# Reshaping a minibinder against thioredoxin

A tryptophan, with its broad indole ring, sits just before the active-site cysteine motif of our target, thioredoxin from an Alphaproteobacteria bacterium.

Target sequence: MKVINDGEFAAEIQNSDVPVLVDFFAEWCSPCRQLTPVLEEVSNELGGKLKVVKMNIDDSPETPTNFGVRGIPTLIMFKNGEAVATHTGAMTKSKLTAWLNEQLD

Starting minibinder, 82 residues: DEYFEEEFGLEGLSPERRRFLRRLRRRLERLAEEFGLTEEERYILVEAVMRIAVRIPIAEEMFMEHAKYRVKKLLRERARRQ

Predicted starting complex, target first:
Amino acid sequence: MKVINDGEFAAEIQNSDVPVLVDFFAEWCSPCRQLTPVLEEVSNELGGKLKVVKMNIDDSPETPTNFGVRGIPTLIMFKNGEAVATHTGAMTKSKLTAWLNEQLD
Amino acid sequence: DEYFEEEFGLEGLSPERRRFLRRLRRRLERLAEEFGLTEEERYILVEAVMRIAVRIPIAEEMFMEHAKYRVKKLLRERARRQ
Repeated sequence: MKVINDGEFAAEIQNSDVPVLVDFFAEWCSPCRQLTPVLEEVSNELGGKLKVVKMNIDDSPETPTNFGVRGIPTLIMFKNGEAVATHTGAMTKSKLTAWLNEQLD
Repeated sequence: DEYFEEEFGLEGLSPERRRFLRRLRRRLERLAEEFGLTEEERYILVEAVMRIAVRIPIAEEMFMEHAKYRVKKLLRERARRQ
């Protein structure tokens, strides 16, 4: 999964033909590390329906500040350049899949 | 204390945020002392955690997880030099 920075964020959101899921993380965050393989599995199963990118809050603090991130991991889904759903905390694969399906349909 | 507040820009924050950040700083100093960090290592630890803490209001315990991660890295780096 691609890691983007504050400078890349607007383009990644605006230039996507599908919804964009942003995973805000840090290297020191154990639940963030647990979420990554689950997110990869679900992303692969969804194919081209969803674009998934990650943002490291240590390297890119502006975007999480602007979107009111208050904990990590945080997932924010963007549709047509706008934040439409937020989830804070790790999830099991089944919960992540259900949450994403709710947002995509 | 004055350098801490100026370095991290605490003067413009609410009293509640300032109290939180001062408490966090004290916990970081105690952690550094507990693990016998050098003055340089202590500075690295405090700077790494506080630069995020002033901008992103996550739970204090998450910042303590961040601090423990940094301490482990600093101690591993020290061990490699020996």

All structures and outcomes here are computed, and no experiment supports them.

That tryptophan is target W28. At the start, the binder's helix 4 lies against it, helix 3 meets target I57, D58 and P61, and the loop between these helices reaches target P64, R70 and G71. Each step applies one or more swaps to the incumbent, the best design so far. Swaps always name binder residues.

## Step 1: I52->N/Y69->R

Binder I52, in helix 3, rests on target I57, and Y69, in helix 4, on target W28. The variant is predicted to bind far worse and has no reliable pose. Losing nonpolar contact on both helices may be responsible.

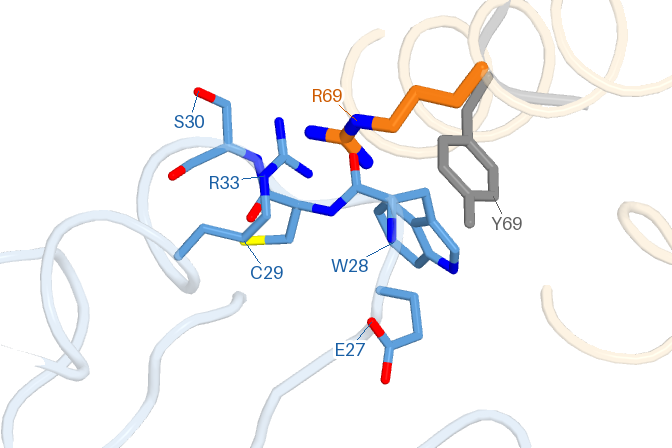
Y69->R is overlaid on the earlier pose near target E27 and W28, with the old side chain gray, the new one orange and target residues blue. The close-ups each come from a single predicted structure, whose polar contacts are dashed; only those that persist from model to model count as bonds in the text.

## Step 2: R55->L/I56->Q

Binder R55 ends helix 3 against target P61, and loop residue I56 touches target I57 and P64. This pair comes out far behind in the prediction. No convincing placement emerges, perhaps because polar glutamine suits that nonpolar patch poorly.

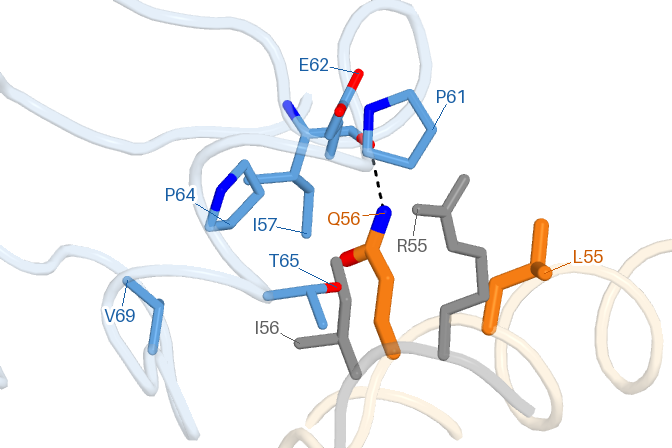
R55->L and I56->Q are shown with target I57, P61 and P64.

## Step 3: L13->F/I58->L

Both positions lie in binder loops: L13 has no steady target contact, while I58 meets target W28, R70 and G71. The variant scores above the start and becomes the incumbent. Each position's partners are unchanged, but binder R55 gains a backbone hydrogen bond to target T65. Leucine's different branching may help the loop settle, although F13 could also contribute.

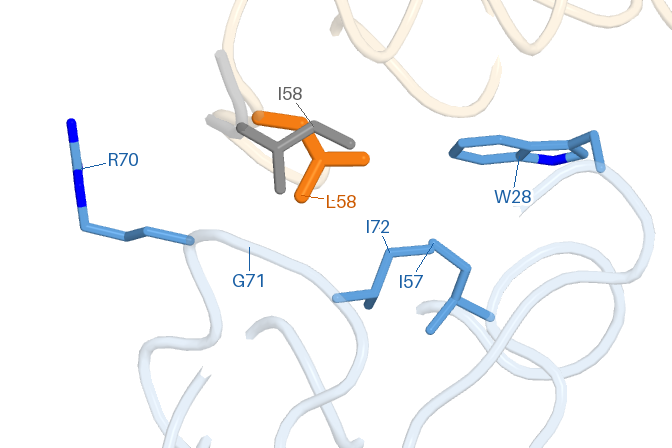
I58->L is shown among target W28, R70 and G71.

## Step 4: E65->M

Binder E65, in helix 4, only grazes target W28. With methionine the design is more likely to bind, by the model, and the swap is kept. M65 lies against target W28, C29 and P31, suggesting that a flexible nonpolar chain fits where a carboxylate offers little.

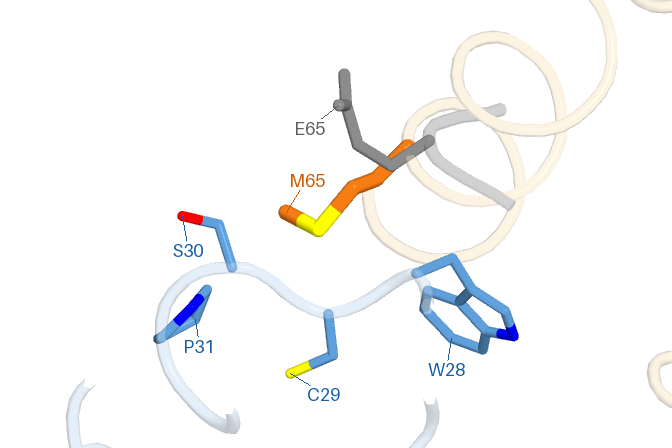
E65->M appears beside target W28, C29 and P31.

## Step 5: R55->W/Y69->L

Binder R55 contacts target P61 and T65, while Y69 leans on target E27 and W28. The result falls far below the incumbent, without a dependable pose. Tryptophan may be too bulky at 55, or the ring at 69 may be missed.

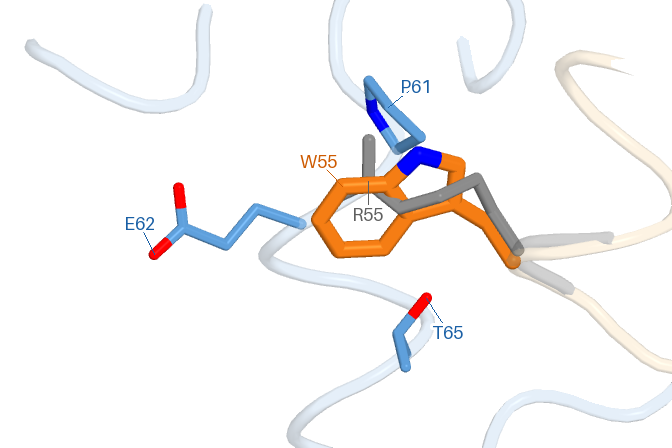
R55->W is shown near target P61, E62 and T65.

## Step 6: R55->A/M62->E

Binder R55 covers target P61, and M62, in helix 4, touches target W28 and I72. Predicted binding is worse. A55 keeps only the backbone bond to target T65, and binder M65 loses target P31. E62 still meets the tryptophan but hydrogen-bonds to the target I72 backbone, which may not repay the cost of burying a charge.

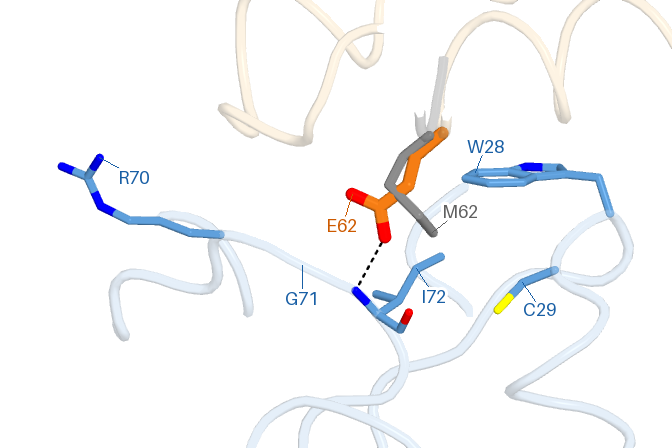
M62->E is drawn with target W28 and I72.

## Step 7: M65->A

Binder M65 spans target W28, C29 and P31. Alanine comes out behind in the prediction. It makes no lasting contact, so being nonpolar seems insufficient here: the side chain also needs reach.

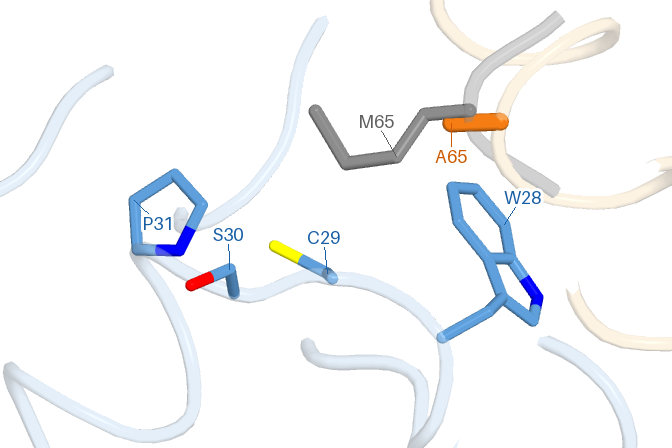
M65->A appears with target W28, C29 and P31.

## Step 8: P57->K/H66->V

The binder loop's P57 brushes target V69 and R70, while H66, in helix 4, touches and hydrogen-bonds to target W28. The model finds this variant far less likely to bind and cannot place it with confidence. Losing proline's stiffness, histidine's ring or both could explain this.

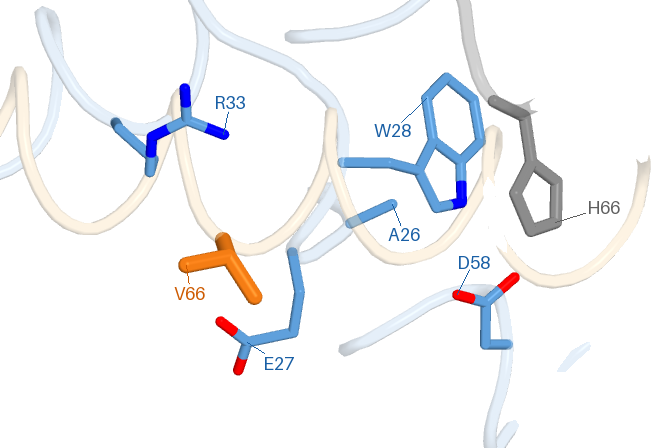
H66->V is overlaid on the earlier pose near target E27 and W28.

## Step 9: M62->F

Binder M62 sits against target W28 and I72. Phenylalanine scores below the incumbent. It adds target G71, and the binder loop gains backbone bonds to target R70. However, binder R51 and H66 lose their hydrogen bonds and I56 leaves target P64, as though the rigid ring shifts the whole interface.

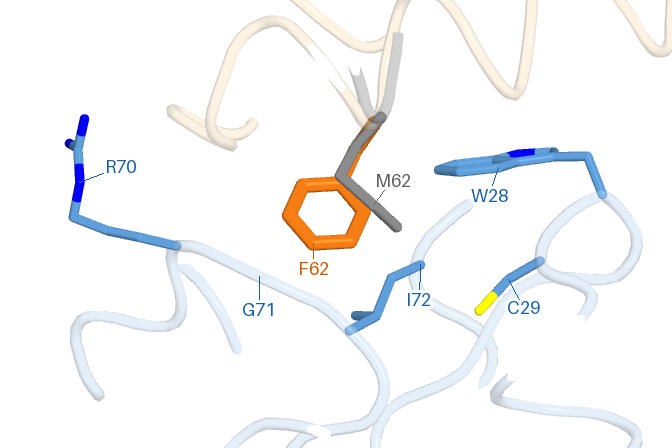
M62->F is shown against target W28, G71 and I72.

## Step 10: A59->R

Binder A59, in the loop, scarcely reaches target R70. Arginine is predicted to bind better and is carried forward. It lies along target R70, and their backbones hydrogen-bond. Binder P57 gains target T65, M62 replaces L58 on target G71, and binder R51 and H66 lose their hydrogen bonds. Contact along arginine's long chain plausibly outweighs the repulsion of like charges.

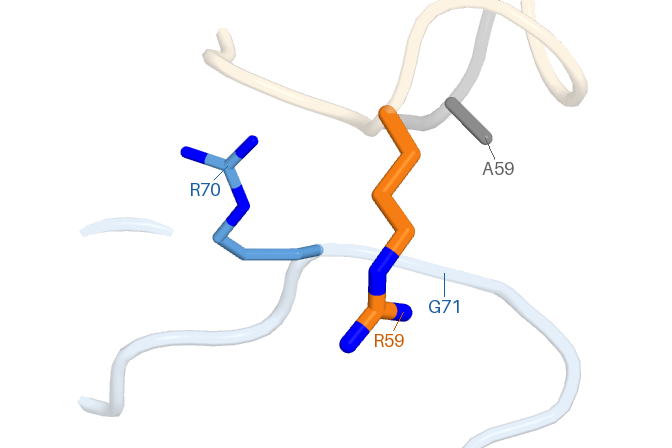
A59->R appears alongside target R70 and G71.

## Step 11: P57->K/R59->Q

Binder P57 now touches target T65, and R59 pairs with target R70. The variant scores far below the incumbent, with no trustworthy pose. Both designs containing K57 end this way, hinting that proline shapes the loop, though neither isolates it.

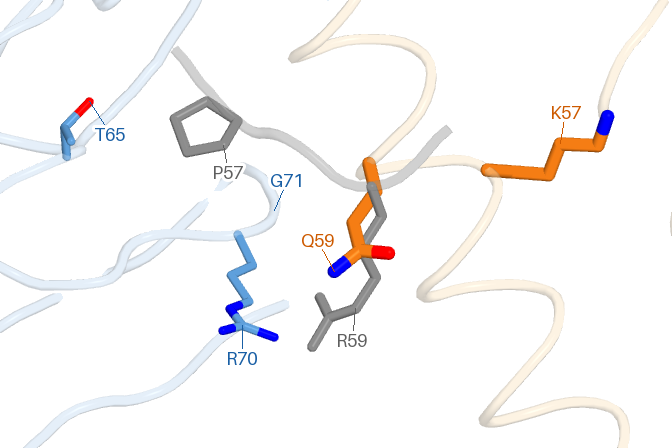
P57->K and R59->Q are drawn with target T65, R70 and G71.

## Step 12: R59->E/M62->W

Binder R59 lies along target R70, and M62 meets target W28, G71 and I72. The prediction puts this pair far behind. E59 keeps the backbone bond and even forms a salt bridge with target R70, while W62 retains methionine's partners. Binder P57 loses target T65, but the contacts hardly explain so large a drop; tryptophan's bulk is one possibility.

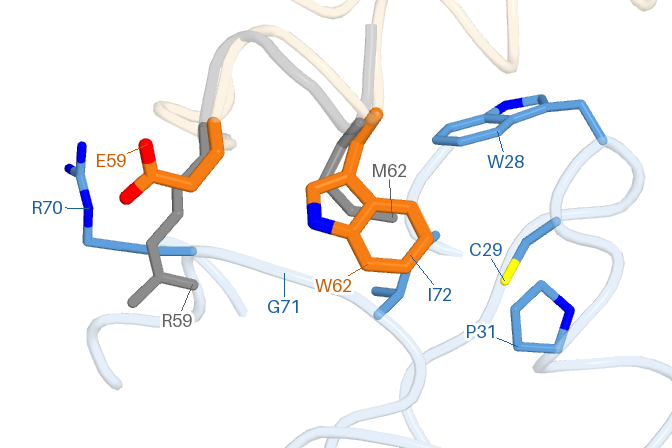
R59->E and M62->W are shown with target W28, R70 and I72.

## Step 13: R55->A/M65->K/Y69->W

Binder R55 touches target P61 and bonds to the target D58 backbone. Binder M65 covers target W28, C29 and P31, and Y69 also meets that tryptophan. Binding is predicted to be much worse. A55 has just a backbone bond to target T65, K65 only skims target W28, and binder R59 loses its backbone bond. W69 contacts target E27 and W28, apparently too little to compensate.

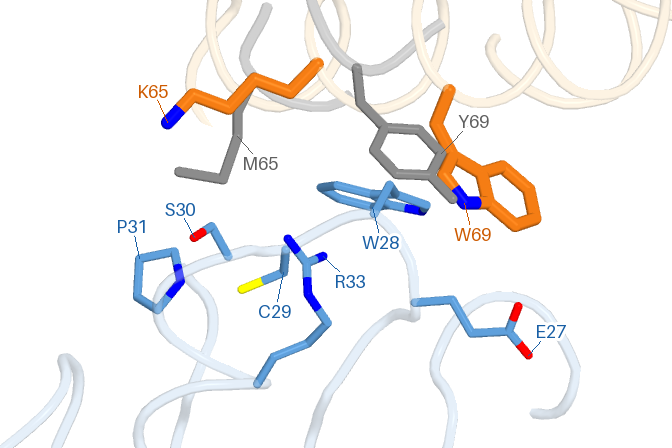
M65->K and Y69->W appear near target E27, W28 and P31.

## Step 14: L58->P

Binder L58 nestles among target W28, I57 and R70. Proline makes binding far less likely, by the model, and leaves no credible pose. It probably both removes leucine's reach and distorts the loop backbone.

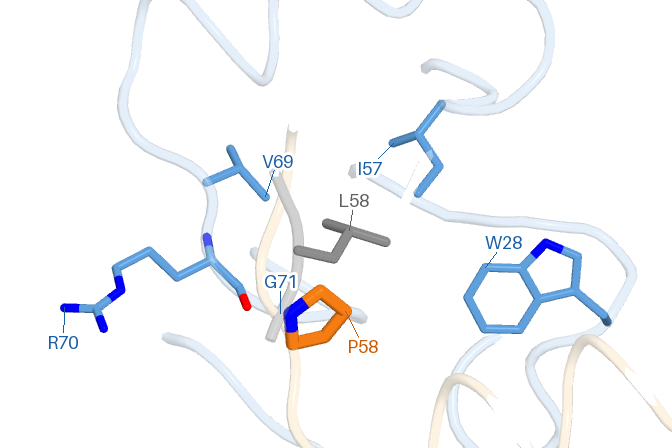
L58->P is drawn among target W28, I57 and R70.

## Step 15: A48->K/I52->T/I56->V

Binder A48, in helix 3, has no regular target partner; I52 now touches target D58, and I56 meets target I57 and P61. The trio comes out ahead in the prediction and becomes the incumbent. T52 hydrogen-bonds to target D58, V56 rests on target P61 and P64, and K48 remains without a partner. Binder H66 regains its bond to target W28, while target E27 gains a hydrogen bond from binder Y69 and a salt bridge with binder K73. A hydroxyl plausibly suits the aspartate better than isoleucine does, but no single swap can take the credit.

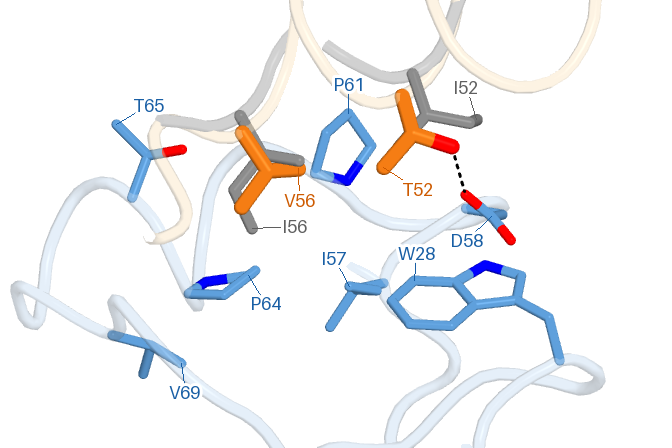
I52->T and I56->V are shown with target D58, P61 and P64.

## Step 16: M62->R

Binder M62 contacts target W28, G71 and I72. Arginine scores far below the incumbent. It keeps target W28 and bonds to the target I72 backbone, but binder K73 loses its salt bridge. As with glutamate, charge seems a poor substitute for nonpolar packing here.

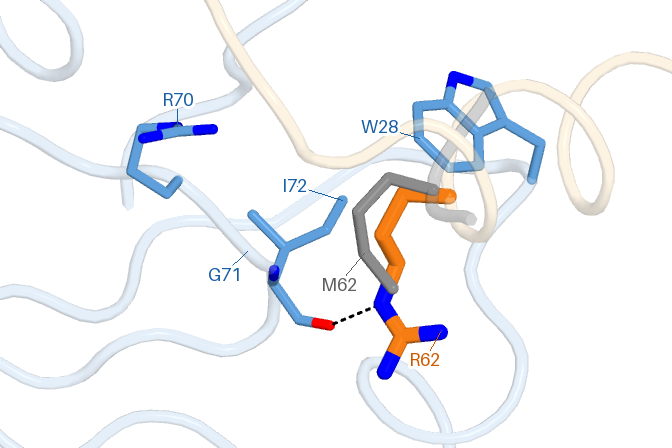
M62->R appears beside target W28, G71 and I72.

## Step 17: L10->F

Binder L10 lies in a loop with no consistent target contact. The prediction is essentially level, so the incumbent stays. F10 also finds no partner, which probably explains the tie.

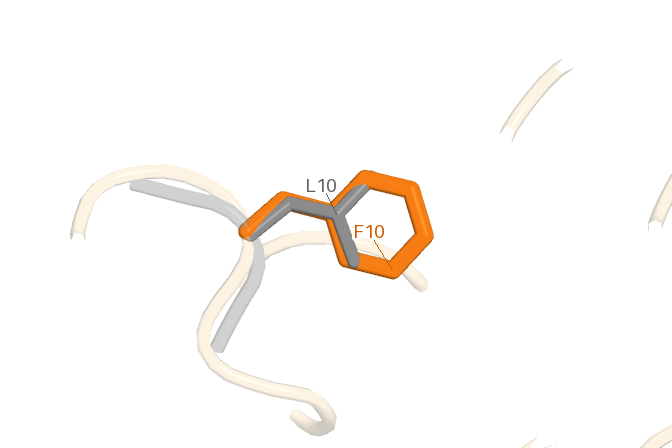
L10->F is shown with no target residue close enough to draw.

## Step 18: V56->A/P57->V/L58->I

Binder V56 touches target P61 and P64, P57 meets target T65 and R70, and L58 contacts target W28, I57, V69 and R70. This variant is predicted to bind far worse, and its pose is uncertain. The starting design docks with isoleucine at 58, so the other swaps, or the combination, probably unsettle the loop.

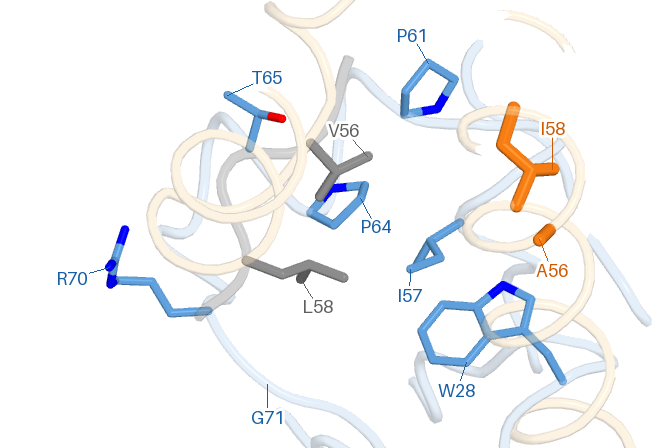
V56->A and L58->I are overlaid on the earlier pose near target W28, P61, P64 and R70.

## What the target wants

The best design overall comes from step 15 and scores far above the start, with a confidently predicted interface. It carries L13->F/A48->K/I52->T/I56->V/I58->L/A59->R/E65->M.

Final sequence: DEYFEEEFGLEGFSPERRRFLRRLRRRLERLAEEFGLTEEERYILVEKVMRTAVRVPLREEMFMMHAKYRVKKLLRERARRQ

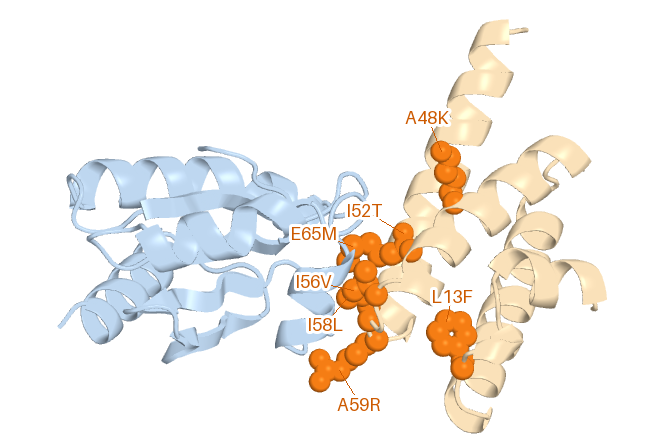
The final complex shows the target in pale blue, the binder in pale orange and side chains that differ from the start as orange spheres.

The predictions favor surrounding target W28 with binder L58, M62, M65, H66 and Y69. Single swaps give the clearest evidence: flexible, nonpolar methionine at 62 and 65, leucine over proline at 58, and arginine over alanine at 59, alongside target R70.

Evidence from combined swaps is less direct. It favors a small hydroxyl at binder 52 facing target D58, arginine at 55 and a compact nonpolar residue at 56 over target P61, and proline at 57. It also supports hydrogen-bonding rings at binder 66 and 69, with K73 nearby to pair with target E27.

The predictions argue against charge or aromatic bulk at binder 62, short or charged side chains at 65, and disturbing the loop's proline and leucine. A new hydrogen bond or salt bridge is not enough by itself, since several variants gain one and still come out behind.